Side-chain requirements of a minibinder against RuvC

The surface that the binder covers is largely helical, with hydrophobic side chains and a tyrosine lying among charged residues and short loops. It belongs to RuvC, the bacterial crossover junction endodeoxyribonuclease that resolves Holliday junctions. All structures and outcomes here are computed from a structural model and, however plausible, have not been checked by measurement.

The target sequence is: MTIILGIDPGSRRTGYGVIRVEGNRHIYLTSGYLDLTSYPACERLRQIFLGLQQLIQSYRPQEAAIEQIFMHENPNSALKLGQARGAAIVALDMPVTEYSARQVKKSVVGIGAANKEQVQYMVKRLLNLSGSLQPDAADALAVALCHAHARNLRNKGVTFR

The starting 63-residue minibinder is: DEMKELGITENTDFSDFPPQRKLSPEEKKFGRKILKEVLKAVKKGEADLNPSILYYFHNLLNQ

This is the structural model for those sequences.
């Protein structure tokens, strides 16, 4: 039994998803996002850190996974994204495995070029969820599921790609 | 059919993926639309595939 925390970092919104893995069962625990837009820029890193630490205290994950993001925007936006990601990593205070957007989509949908609708559908199917799922939460759950699939392949001696 | 053309056969291992509850007709309809879109992208040249999850997806819709 393993609890995995998935993180979709962002300077305006940081998505999170928590699942429990029991063999081939993937059990939804919680998901959502940290809305950073209501805070002054100087407080956003603190709010990421505190919000993620609260999640860790509540769910006590043993493993964490974070999505690598492309930073091809202007220098100020790239800096803010890097800072937000750094705050998240520090808050986790545990080994963190990184996955590209392509790896996540390939793992959850079956193709690296999957769109958001396809990802959301498969996240809901893999976790047996009904009803609506907030997009940032779905993306973070996809990261957690990708990690769950990758650790299963490692247990079989198969290299995840 | 389309799965076999991609080299995805009944020998494809997907035992690591969770068993599913029965899908509603609406969930199946939407899922078939999604799978069709995925397979169309593959035919247009997407080569980076995960056969195990694709076969899981296919079987999910045929339960």
């Amino acid at each position: 039994m393993t609890i995995i925390l998935g993180i979709d970092p962002g300077s305006r919104r940081t998505g999170y998803g928590v699942i429990r893995v029991e063999g081939n069962r993937h059990i939804y625990l919680t998901s959502g996002y940290l809305d950073l837009t209501s805070y002054p820029a100087c407080e956003r890193l603190r709010q990421i850190f505190l919000g993620l630490q609260q999640l860790i205290q509540s769910y006590r994950p043993q493993e964490a996974a974070i999505e690598q993001i492309f930073m091809h925007e202007n220098p100020n936006s790239a800096l803010k994204l890097g800072q937000a990601r750094g705050a998240a990593i520090v808050a986790l205070d545990m080994p963190v495995t990184e996955y590209s957007a392509r790896q996540v989509k390939k793992s959850v949908v079956g193709i690296g070029a999957a769109n958001k609708e396809q990802v959301q559908y498969m996240v809901k199917r893999l976790l047996n969820l009904s009803g609506s799922l907030q997009p940032d939460a779905a993306d973070a759950l996809a990261v957690a599921l990708c990690h769950a699939h990758a650790r299963n392949l490692r247990n079989k001696g198969v290299t995840f790609r | 059919d389309e799965m076999k053309e991609l080299g995805i056969t009944e020998n494809t291992d997907f035992s690591d993926f969770p068993p599913q509850r029965k899908l509603s007709p609406e969930e199946k309809k939407f899922g078939r639309k999604i799978l069709k879109e995925v397979l169309k992208a593959v035919k247009k040249g997407e080569a980076d595939l995960n056969p195990s999850i694709l076969y899981y997806f296919h079987n999910l819709l045929n339960q």

Each round makes several substitutions in the parent, the best binder so far.

Round 1 combines E46→M, I53→G and L60→M, and is predicted to be severely damaging. In the parent, E46 forms a salt bridge with target R102, while I53 in helix 3 rests on target V109, M122 and L126, and L60 on R125. The variant cannot be placed reliably. Glycine removes a hydrophobic side chain and tends to destabilize helices, a plausible cause alongside the loss of the glutamate.

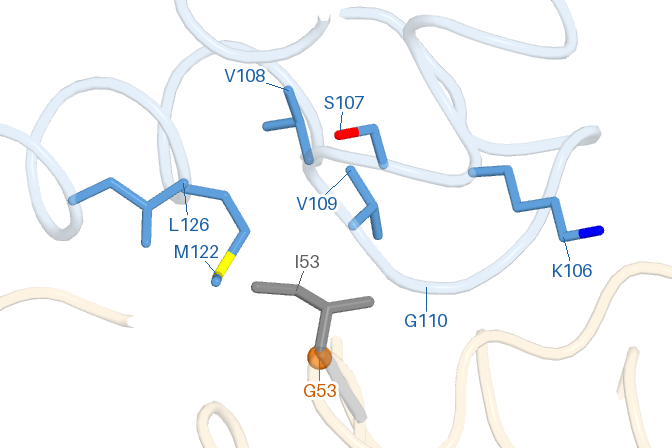
Binder I53→G near target V109, M122 and L126, with the old side chain gray, the new one orange and target residues blue. Only one of the repeated predictions is pictured each time, with dashes for its possible hydrogen bonds; a bond that most other predictions lack is treated as absent in the text.

In round 2, I34→A, I53→D and L60→F are also predicted to do severe damage. The parent's I34, in helix 2, lies against target E117 and Q118. No dependable pose emerges, but alanine would shorten that contact, and aspartate would bring a charge to the hydrophobic patch beneath binder position 53.

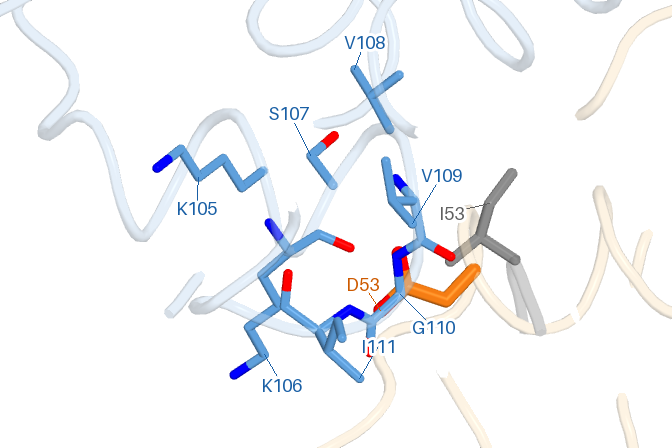
Binder I53→D near target V108, V109 and G110, with the variant laid onto the parent's pose.

Round 3 tries D16→E, V38→E and L61→F, with a strongly damaging predicted effect. In the parent, D16 pairs with target K156, V38 contacts target I111 and Q118, and L61 only grazes target Y121. The variant's position is uncertain, although the cost of desolvating a glutamate beside I111 may contribute.

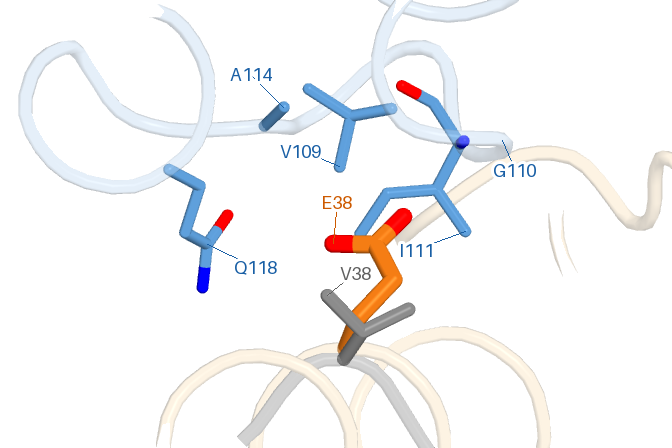
Binder V38→E near target I111 and Q118, with the variant laid onto the parent's pose.

L23→F, F30→N and L60→N, in round 4, are predicted to be highly damaging. The parent's L23 and L60 both lean on target R125, and F30 covers target E117 and Y121. Small, polar asparagines probably replace this nonpolar surface poorly, though there is no reliable complex to confirm it.

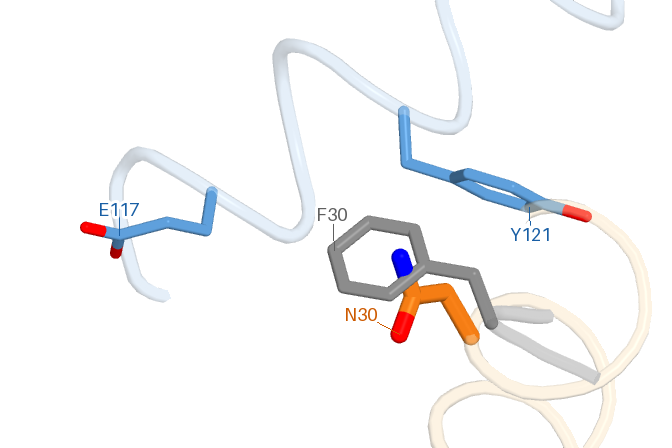
Binder F30→N beside target E117 and Y121.

For round 5, F17→Y, K33→E and E37→R, the prediction is again severe damage. The parent's F17 touches target H149, K33 forms a salt bridge with target E117, and E37 hydrogen bonds to target Q118 while sitting near E117. The model settles on no clear arrangement. Reversing the charge at binder position 33 could turn attraction into repulsion, outweighing any relief at 37.

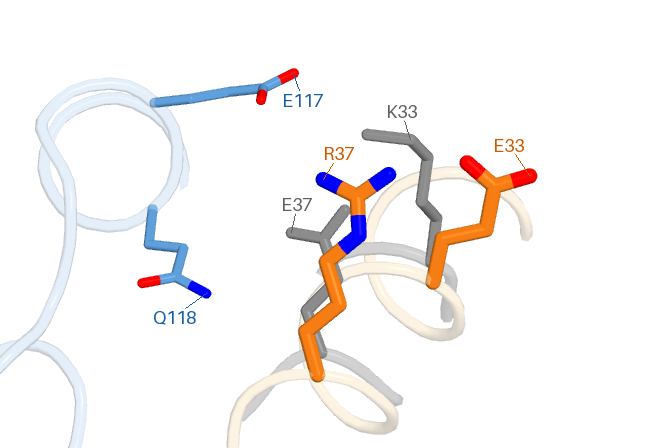
Binder E37→R and K33→E beside target E117 and Q118.

Round 6 introduces D16→E, L54→F and L60→Y and is predicted to be damaging, though less so. The original residues meet target K156, G110 and R125, respectively. Each replacement is larger and might crowd its site, but without a trustworthy pose the cause stays open.

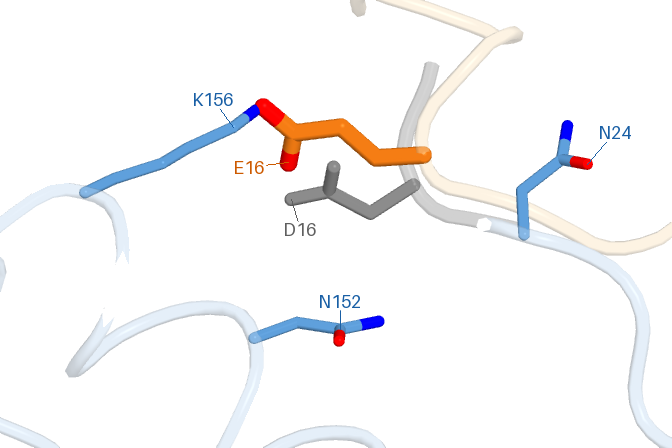
Binder D16→E near target N24, N152 and K156, with the variant laid onto the parent's pose.

Round 7 combines T12→D, F30→M and H58→Y, and is predicted to be advantageous. Binder M30 keeps the phenylalanine's contact with target Y121 but leaves E117, while positions 12 and 58 have no steady partner before or after. Elsewhere, binder E27 gains packing against target R125, binder D48 gains a backbone hydrogen bond with target G112, and binder Q20 loses its bond to the R125 backbone. Flexible methionine may fit the tyrosine better, although its effect is not isolated. This variant becomes the parent.

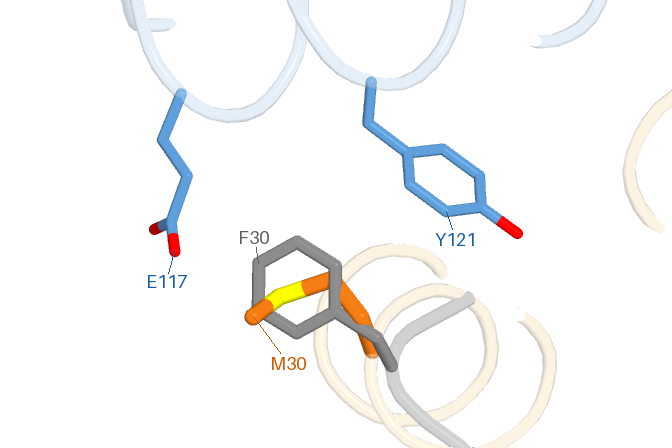
Binder F30→M beside target E117 and Y121.

In round 8, G31→T, V38→A and L49→M are predicted to be very damaging. The parent's V38 sits against target I111, while G31 brushes target Y121 and L49 brushes target K106, G110 and I111. The variant has no convincing placement. Alanine offers less packing surface, and a branched threonine may not fit where glycine does.

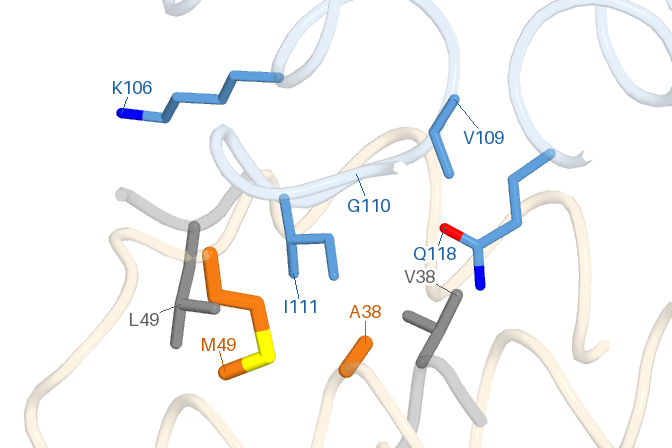
Binder L49→M and V38→A near target K106, G110 and I111.

F14→L, V38→A and E46→F make up round 9, where the predicted damage is large. Binder A38 still reaches target I111, but L14 loses the phenylalanine's contact with target K156, and F46 keeps neither the salt bridge to target R102 nor the contact with I111. Binder F17 also leaves target H149. These losses implicate the loop substitutions more than the alanine.

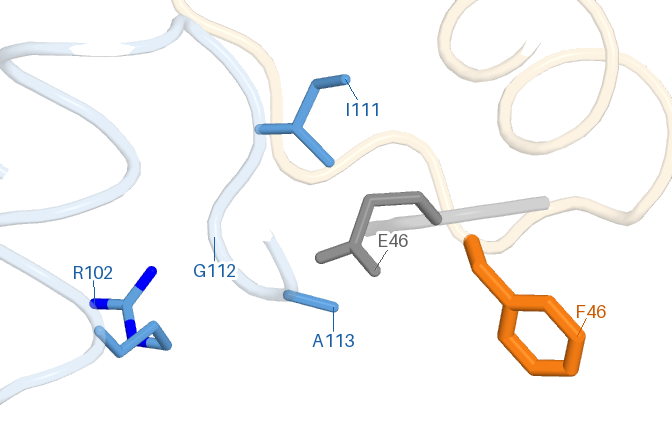
Binder E46→F near target R102 and I111.

Round 10, with F14→Y, L23→F and E37→R, is predicted to be severely damaging. In the parent these positions engage target K156, R125 and Q118, respectively. Arginine might be expected to complement nearby target E117, yet neither variant carrying it yields a reliable pose, and the contacts do not show which substitution is responsible.

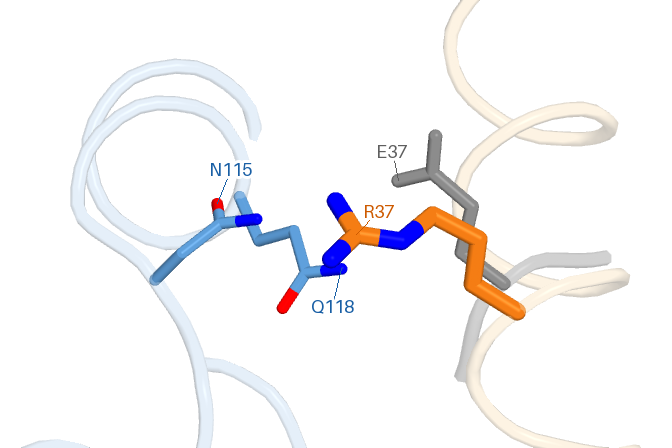
Binder E37→R near target N115 and Q118, with the variant laid onto the parent's pose.

Round 11 pairs E27→K with L49→F, and heavy damage is predicted. The parent's E27 lies against target R125 and forms a salt bridge with it, whereas L49 makes only marginal contacts. The new complex is unresolved, but a lysine facing that arginine would probably be repelled.

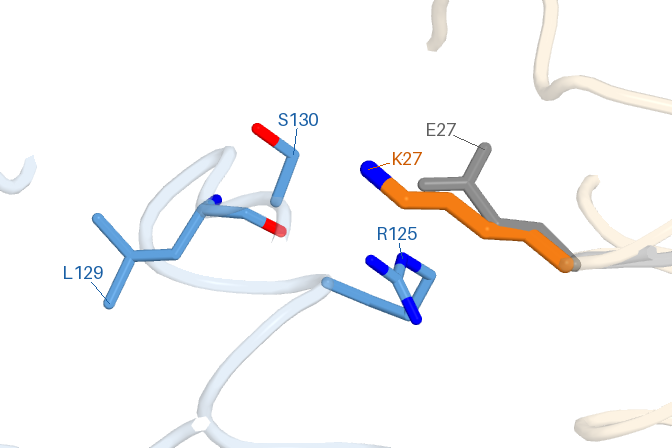
Binder E27→K near target R125, with the variant laid onto the parent's pose.

In round 12, D12→F, R21→P and E37→Q are predicted to be strongly damaging. The parent's D12 has no steady partner, while R21 packs against and hydrogen bonds to target N128. Proline would remove that long polar side chain and constrain the loop, whereas glutamine could in principle keep the bond to target Q118. With the pose uncertain, this remains conjecture.

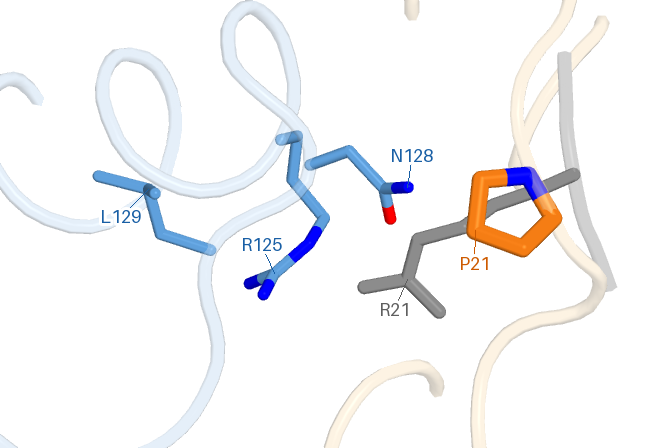
Binder R21→P near target R125, N128 and L129, with the variant laid onto the parent's pose.

In round 13, F17→L, E37→A and D48→E are predicted to be strongly advantageous. The binder shifts on the target. Where binder F17 lay on target H149, L17 rests against target N24 and R25. Binder A37 gives up the hydrogen bond to target Q118 but also removes a negative charge near E117. At binder position 48, the salt bridge moves from target R102 to K106, and the backbone hydrogen bond from G112 to G110.

Binder R21 now bonds to the backbone of target L129 and touches S130, while binder D16 and P18 leave target K156 and L126. The gain may reflect this whole rearrangement, since the variants with E37→Q and E37→R also remove the negative charge yet fare poorly. All three substitutions pass into the new parent.

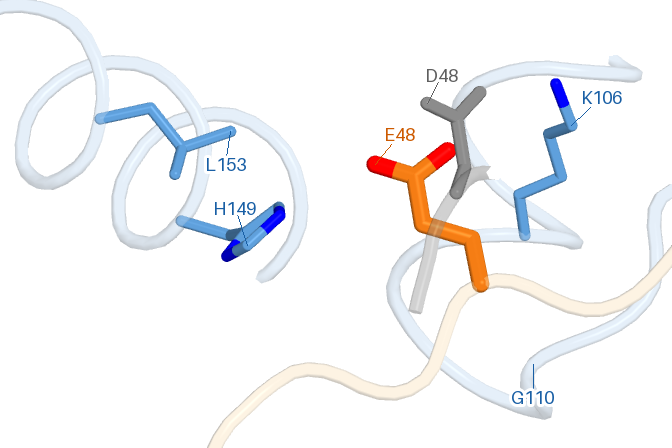
Binder D48→E near target K106 and G110, with the old binder laid onto the new pose.

Round 14 makes N50→H and Y56→F, which together are predicted to be advantageous. Binder N50 hydrogen bonds to the backbone of target S107 and touches H149, whereas H50 nestles among target S107, H149, L153 and F160. Binder F56 loses the tyrosine's hydrogen bond to target Y121 but stays against Y121, M122 and R125. Elsewhere, binder D12 gains a salt bridge with target R161, and E48 trades its salt bridge to target K106 for packing. The histidine ring's broader contact plausibly outweighs the lost polar interactions, and both substitutions are carried forward.

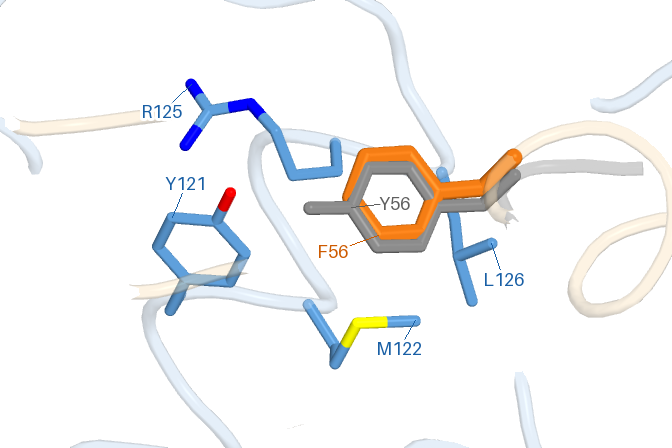
Binder Y56→F beside target Y121, M122 and R125.

A41→E, E48→D and L49→H, in round 15, are predicted to be highly damaging. Binder E41 gains contact with target I111, but the shorter D48 loses target K106 and the backbone bond to G110, and scarcely reaches F160. Binder H49 bonds to G110 instead, in place of the leucine's backbone bond with target R161. The salt bridge from binder D12 to R161 also disappears, suggesting a looser hold on the target's C-terminal end.

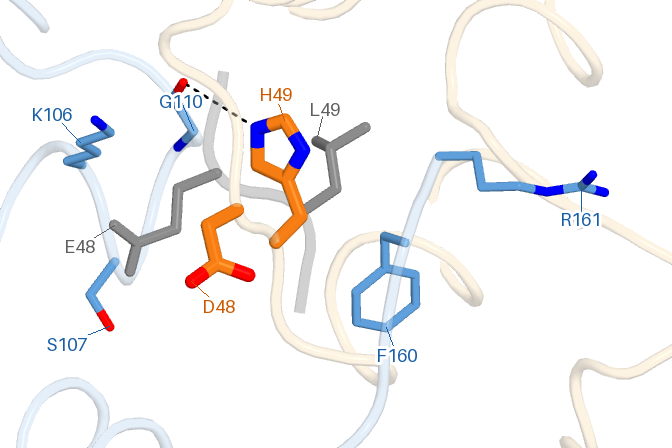
Binder E48→D and L49→H near target K106, G110, F160 and R161.

For round 16, L49→G and H50→L, the model predicts severe damage. Binder G49 lacks the backbone bond to target R161, and L50 retains only target H149 among the histidine's partners. New contacts from binder A47 and L54 to target F160 apparently do not compensate. Glycine may slacken the loop, and leucine may fill the site less well than a flat ring.

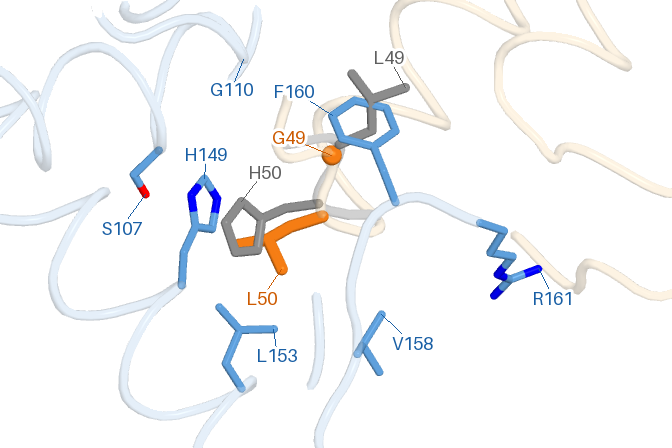
Binder H50→L and L49→G near target S107, H149, F160 and R161.

Round 17 brings together L23→Y, I34→A and A41→V, and is predicted to be very damaging. Binder Y23 still meets target R125, and V41 gains contact with target I111. A34, however, loses the isoleucine's packing against target Q118, Y121 and M122, making it the likeliest cause.

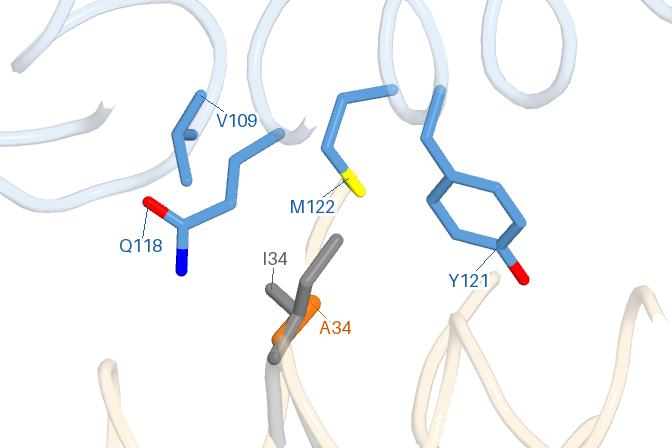
Binder I34→A near target Q118, Y121 and M122.

In round 18, G31→F, H50→I and I53→W carry a prediction of severe damage. The parent's G31 is close enough to target Y121 for a backbone hydrogen bond, and I53 fits against target V108, M122 and L126. No reliable pose results. Large aromatic groups probably overfill both sites, while binder position 50 loses its ring.

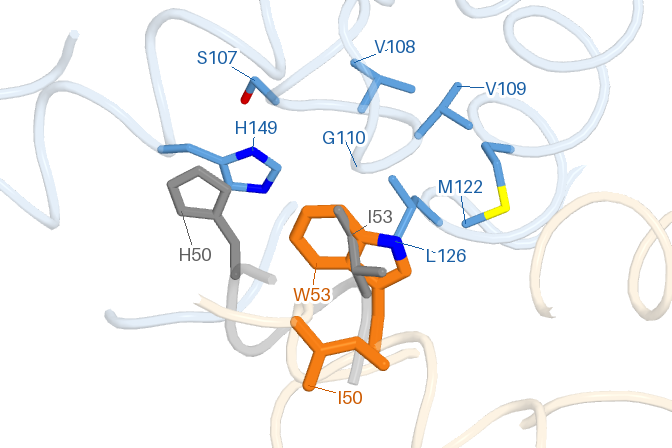
Binder I53→W and H50→I near target V108, M122, L126 and H149.

The best design overall comes from round 14 and is predicted to be far better than the start. It carries T12→D, F17→L, F30→M, E37→A, D48→E, N50→H, Y56→F and H58→Y.

Its sequence is: DEMKELGITENDDFSDLPPQRKLSPEEKKMGRKILKAVLKAVKKGEAELHPSILYFFYNLLNQ

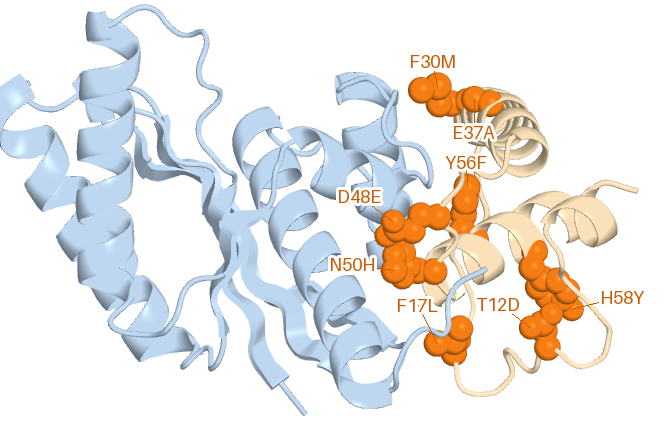
The whole final complex, with the target pale blue, the binder pale orange and side chains that differ from the start as orange spheres.

The predictions favor a binder that covers target Y121, M122 and their neighbors with closely fitting hydrophobic side chains: methionine at 30, isoleucine at 34 and 53, and phenylalanine at 56, with small residues at 31 and 37. In the binder's loops, they favor glutamate at 48 against target K106, leucine at 49 with its backbone bonded to target R161, histidine at 50 beside target H149 and F160, and leucine at 17 on target N24 and R25. Around this core, binder E27 and D12 pair with target R125 and R161, and binder R21 engages the target loop from N128 to S130.

Because every substitution is made alongside others, these individual preferences are inferences. With that limit, the predictions argue against shrinking the central isoleucines, placing charge or great bulk at binder position 53, enlarging G31, reversing the charge of E27, or disturbing the final arrangement of binder residues 48 to 50.